Scientist: The target is transcription factor Pcc1, from Saccharomycetales.

Target sequence: MATSLPYTLNLSIPFESARQAEIACKTLSPDPILKVNELNVKYSHDSNTLTCAFSGVSDRVIRVAVSNVIDNIKTIIECMDEFDGKEDELFQ

Starting nanobody, numbered sequentially along the chain: QVQLQESGGGLVQAGGSLRLSCAASGSISSFLSLDWDRQAPGKQRELVATIASSDIAAYADSVKGRFTISRDNAKNTVYLQMNSLKPEDTAVYYCNALKKLGRGDYYDYWGQGTQVTVSS

Colleague: Every structure and binding outcome here is predicted, and nothing is measured.

Scientist: Should the binder carrying p.Ser33Leu and p.Thr50Ser be considered a gain-of-binding variant?

Colleague: No, it is predicted to lose binding. In CDR1, Ser33 only grazes target Ser67, whereas leucine lies against Arg63, Val66 and Ser67. In CDR2, the smaller Ser50 gives up a faint contact with target Ile70. Binder Leu47 and Lys64 also lose their contacts with target Leu11 and Ser12, which may outweigh leucine's added reach.

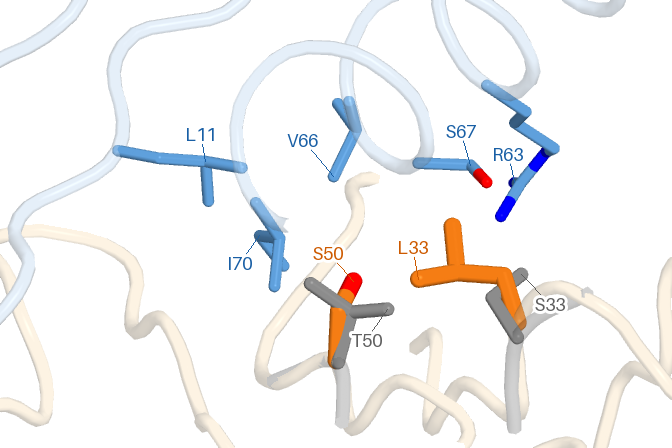
Changes p.Ser33Leu and p.Thr50Ser near target Arg63, Val66, Ser67 and Ile70, with old side chains gray, new ones orange and target residues blue. The close-ups each come from a single predicted structure, whose polar contacts are dashed; the discussion ignores those that don't recur across predictions.

Scientist: Do p.Ser54Leu and p.Leu98Ile make this a better binder?

Colleague: No, a far worse one in the predictions, with no reliable placement on the target. Ser54 in CDR2 rests against target Lys74, and Leu98 in CDR3 brushes target Arg63 and Val64. Either added bulk or altered branching could be responsible.

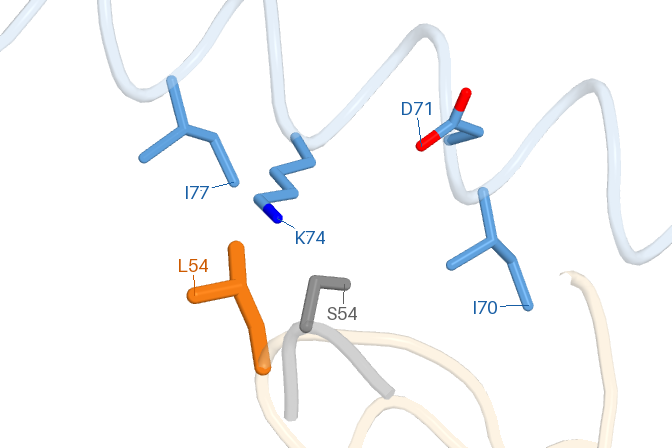
Change p.Ser54Leu near target Ile70, Asp71, Lys74 and Ile77.

Scientist: I'd welcome your opinion on whether p.Ala58Leu pushes affinity up or down.

Colleague: Sharply down, as modelled, and the binding arrangement becomes uncertain. Ala58 in CDR2 sits against Leu11 and Ile13 on a target strand. Leucine suits that greasy surface chemically, so its forked shape may be the difficulty.

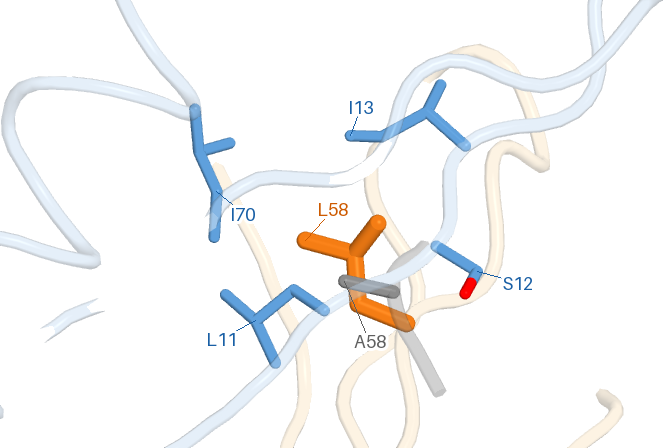
Change p.Ala58Leu near target Leu11, Ile13 and Ile70.

Scientist: Should p.Leu32Lys with p.Asp108Glu count as a gain-of-binding variant?

Colleague: Yes, it gains predicted binding and becomes the running best. In CDR1, Lys32 keeps leucine's contact with target Ser67 while adding a hydrogen bond to Asn68 and a salt bridge to Asp71. In CDR3, Asp108 pairs with target Arg60, and the longer glutamate reaches Arg63 too. Binder Arg45 also pairs with target Asp59, though some hydrophobic contacts elsewhere disappear. Both changes complement charges on the target helix, so neither takes sole credit.

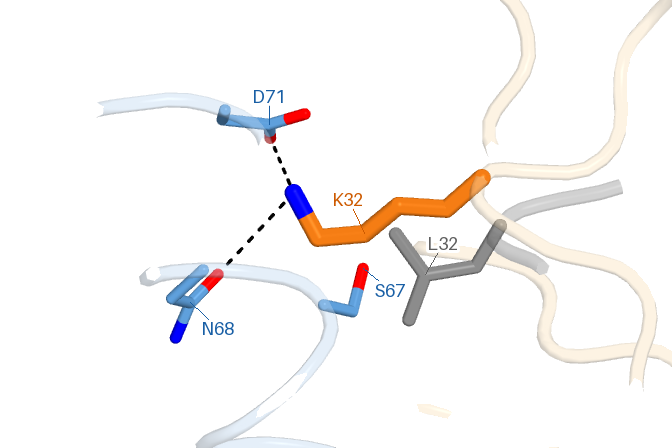
Change p.Leu32Lys near target Ser67, Asn68 and Asp71.

Scientist: Do p.Lys32His and p.Ala58Val improve on that binder?

Colleague: No, the predicted binding is worse. Val58 keeps alanine's contact with target Leu11 and adds Ile70. His32 hydrogen-bonds to target Ser67 and Asp71 but loses lysine's salt bridge and its bond to Asn68. Histidine is shorter and mostly uncharged, which could explain the loss, although the changes come together.

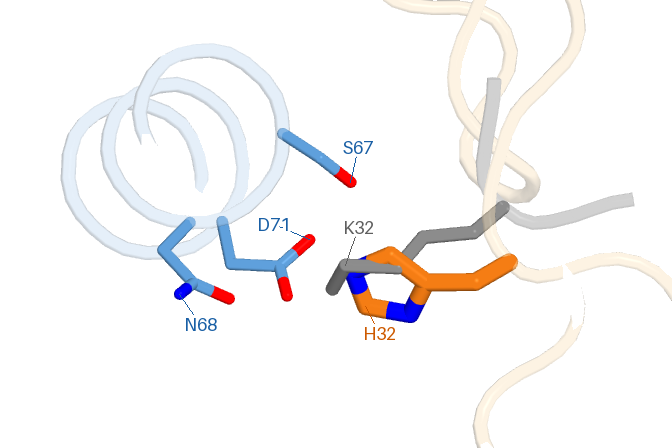
Change p.Lys32His near target Ser67, Asn68 and Asp71.

Scientist: Do you think p.Ile56Asp and p.Ala58Phe push affinity up or down?

Colleague: Far down, by prediction, with no dependable bound structure. Ile56 in CDR2 lies against target Ile70 and Lys74, and Ala58 against Leu11. Aspartate brings charge to a largely hydrophobic patch, while phenylalanine brings a large ring. Either might disrupt it.

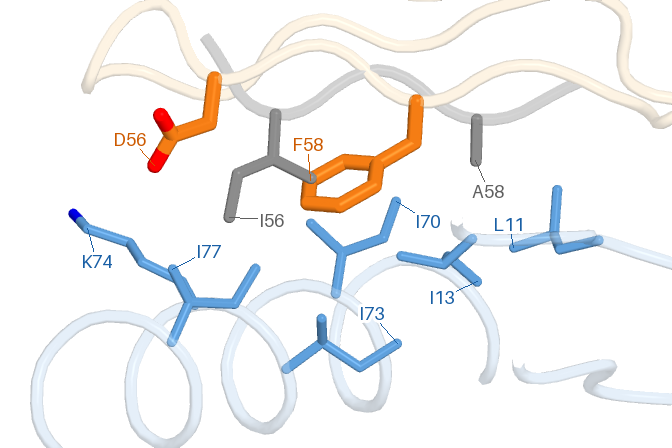
Changes p.Ile56Asp and p.Ala58Phe near target Leu11, Ile13, Ile70 and Lys74.

Scientist: Should p.Ala58Val with p.Lys99Glu be considered a gain-of-binding variant?

Colleague: Yes, it gains binding in the model, and both changes join the running best. Where Ala58 meets only target Leu11, valine also reaches Ile13 and Ile70, plausibly filling space between strand and helix. Binder Ser33 gains a hydrogen bond to target Ser67, and binder Asp61 one to the backbone of target Ser12, while binder Asp35 loses its salt bridge to target Arg63. CDR3 position 99 has no lasting target contact either way, but glutamate could still contribute indirectly.

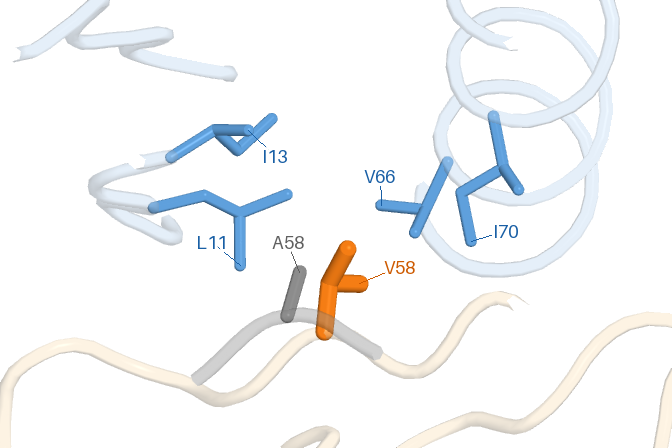
Change p.Ala58Val near target Leu11, Ile13, Val66 and Ile70.

Scientist: Do p.Ser33Pro and p.Leu98Arg make a better binder?

Colleague: No, a much worse one is predicted, and its position on the target is unclear. Proline removes the hydroxyl of Ser33, which hydrogen-bonds to target Ser67, and constrains the loop. Arginine replaces Leu98's hydrophobic contact with target Val64 and puts positive charge near the target's arginines. Both are plausible costs.

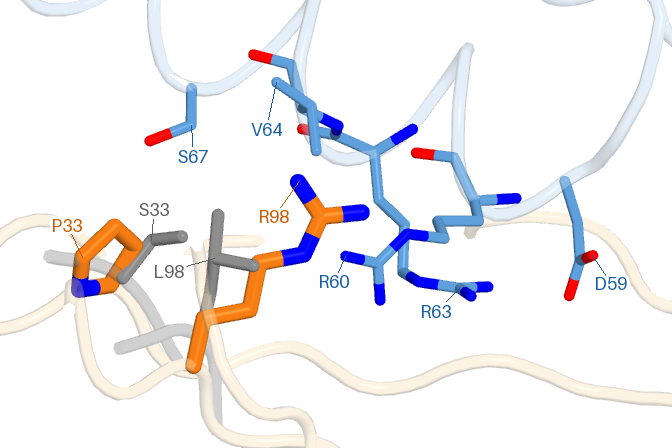
Changes p.Ser33Pro and p.Leu98Arg near target Arg60, Arg63, Val64 and Ser67, with the variant laid onto the earlier design's pose.

Scientist: What is your view of p.Ser33Arg with p.Tyr107Trp: affinity up or down?

Colleague: Steeply down in the predictions, which find no convincing docking. Arginine replaces the small hydrogen-bonding Ser33 and may crowd target Ser67 or repel target Arg63. Tyr107 in CDR3 only skims target Arg60, but the larger tryptophan cannot be ruled out as a cause.

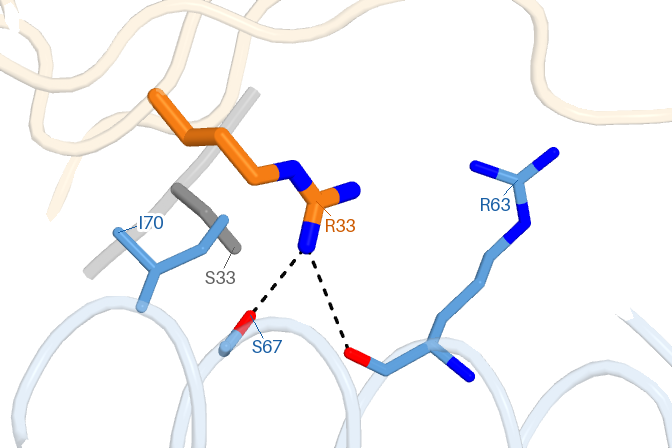
Change p.Ser33Arg near target Arg63, Ser67 and Ile70.

Scientist: Should p.Ile56Asp alone be considered a gain-of-binding variant?

Colleague: No, it loses a great deal of predicted binding, and no trustworthy complex emerges. This change is therefore damaging even without Phe58. Aspartate might seem a good partner for target Lys74, but isoleucine's nonpolar contact with that side chain and target Ile70 appears to matter more.

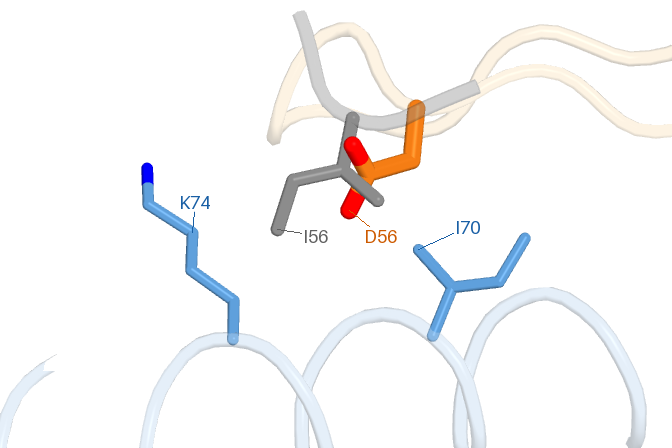
Change p.Ile56Asp near target Ile70 and Lys74.

Scientist: Do p.Asp55Gly and p.Tyr107Pro make this binder better?

Colleague: No, far worse, as computed. CDR2 position 55 has no persistent target contact before or after, and Pro107 loses only a glancing contact with target Arg60. Elsewhere, binder Ser33, Leu47 and Asp61 lose their links to target Ser67, Val66 and Asn10, respectively. Local contacts explain little, though flexible glycine or rigid proline could reshape the loops.

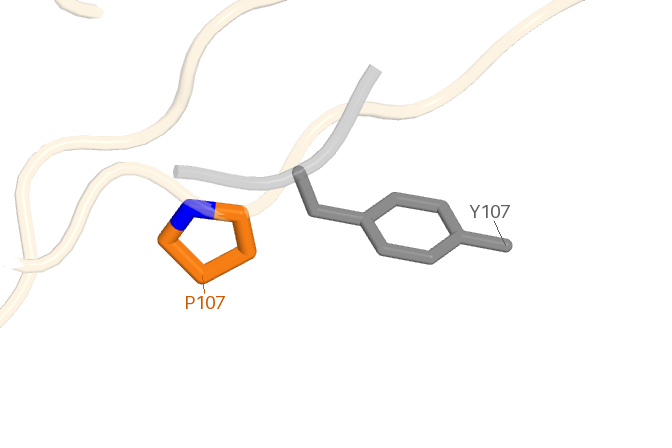
Change p.Tyr107Pro, with no target residue close enough to be drawn.

Scientist: I'd welcome your opinion on whether p.Ala52Ser and p.Leu98Arg move affinity up or down.

Colleague: A long way down, the model suggests, with the binder's placement unresolved. Ala52 in CDR2 lightly touches target Ile70 and Asp71, and serine adds polarity there. Leu98 again gives way to arginine beside target Val64. Both Arg98 variants fare badly, which casts suspicion on it, but it never appears alone.

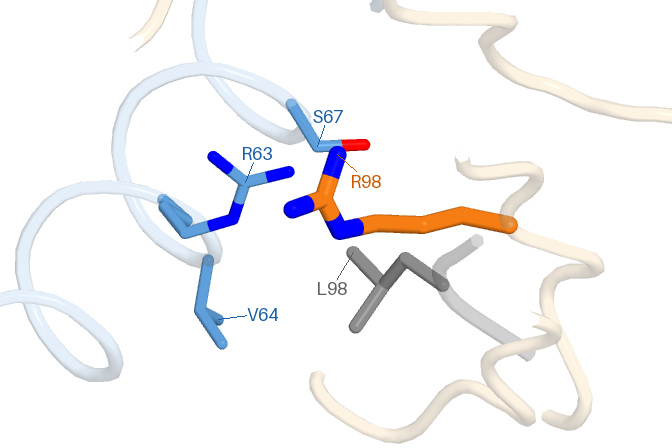
Change p.Leu98Arg near target Arg63, Val64 and Ser67.

Scientist: Should p.Lys32Asn count as a gain-of-binding variant?

Colleague: No, the predicted loss is large. Asparagine hydrogen-bonds to target Ser67 but gives up lysine's bond to Asn68 and salt bridge to Asp71. Binder Ser33 and Asp61 also lose hydrogen bonds. Alongside the leucine and histidine results, this suggests that position 32 benefits from a long, positive side chain.

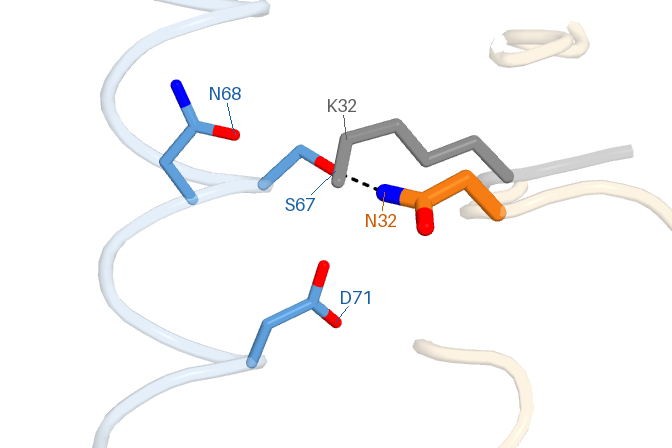
Change p.Lys32Asn near target Ser67, Asn68 and Asp71.

Scientist: Does p.Tyr59Arg make this a better binder?

Colleague: Yes, in the predictions it does, and it becomes the running best. Tyrosine and arginine at this CDR2 position both make only marginal contact with target Asn10 and Leu11, and binder Lys64 loses a hydrogen bond to the backbone of target Ser12. The contacts don't explain the gain.

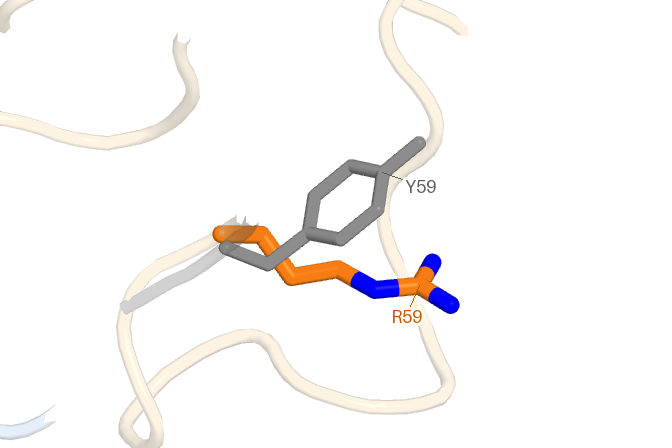
Change p.Tyr59Arg, with no target residue close enough to be drawn.

Scientist: Would you say p.Leu98Pro and p.Tyr106Glu push affinity up or down?

Colleague: Strongly down, as predicted, leaving no credible binding arrangement. Leu98 and Tyr106 in CDR3 both rest on target Val64, and Tyr106 has a backbone hydrogen bond to target Arg60. Glutamate could suit the nearby arginines, but the pair removes much of the hydrophobic cover over Val64, and proline may distort the loop.

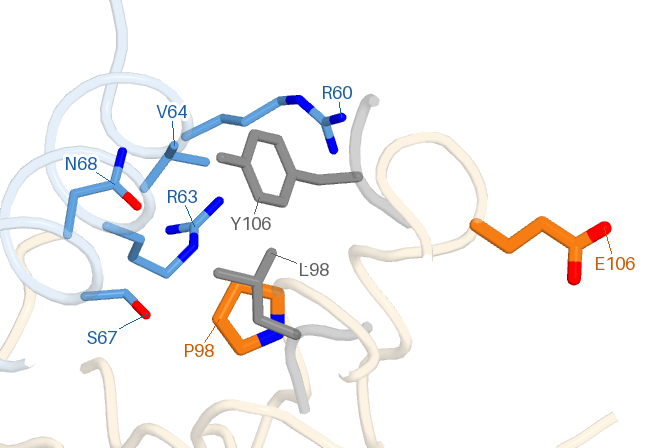
Changes p.Leu98Pro and p.Tyr106Glu near target Arg60, Arg63 and Val64, with the variant laid onto the earlier design's pose.

Scientist: Should p.Val58Met be considered a gain-of-binding variant?

Colleague: No, it loses predicted binding. Methionine keeps valine's contacts with target Leu11, Ile13 and Ile70 and extends to Ser12, Cys52 and Ile73. However, binder Ser33 loses its hydrogen bond to target Ser67, and binder Gln44 and Arg45 lose packing against target Tyr7 and Asp59. The long, flexible side chain may fit only by shifting the binder.

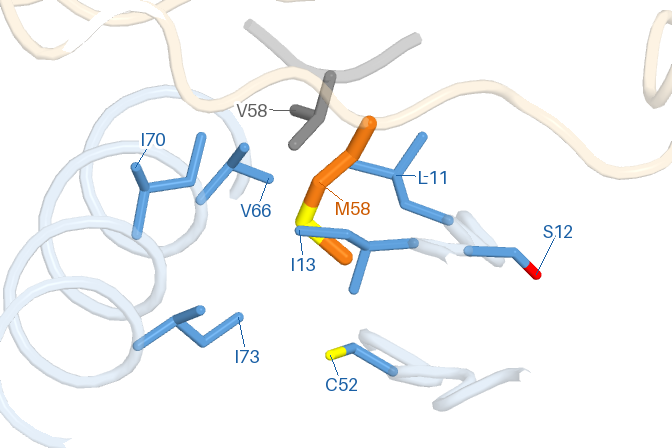
Change p.Val58Met near target Leu11, Ile13, Cys52, Ile70 and Ile73.

Scientist: Which design comes out best overall?

Colleague: The one carrying p.Leu32Lys, p.Ala58Val, p.Tyr59Arg, p.Lys99Glu and p.Asp108Glu. It has a confidently modelled interface and is predicted to bind far better than the start.

Final sequence: QVQLQESGGGLVQAGGSLRLSCAASGSISSFKSLDWDRQAPGKQRELVATIASSDIAVRADSVKGRFTISRDNAKNTVYLQMNSLKPEDTAVYYCNALEKLGRGDYYEYWGQGTQVTVSS

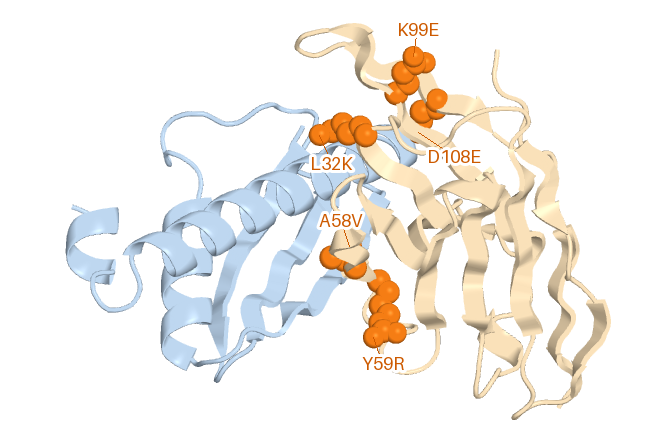
The whole final complex, with the target pale blue, the binder pale orange and side chains that differ from the start as orange spheres.

Scientist: What does this target want from a binder?

Colleague: The predictions favor complementary charges along the target helix: binder Lys32 facing Asp71, Glu108 facing Arg60 and Arg63, and framework Asp37 and Arg45 facing Arg63 and Asp59, respectively. Binder Ser33 hydrogen-bonds to target Ser67, and binder Asp61 to the target strand at Asn10 and Ser12.

They also favor well-fitted hydrophobic side chains: binder Ile56 against target Ile70 and Lys74, compact Val58 among target Leu11, Ile13 and Ile70, framework Leu47 against target Leu9 and Val66, and binder Leu98 and Tyr106 over target Val64. Binder Arg59 helps for unclear reasons.

They argue against aspartate at binder position 56, a short, neutral side chain at 32, and leucine or methionine at 58. Replacing binder Ser33 or Leu98, or putting proline in these loops, also looks risky, though that evidence comes only from paired changes.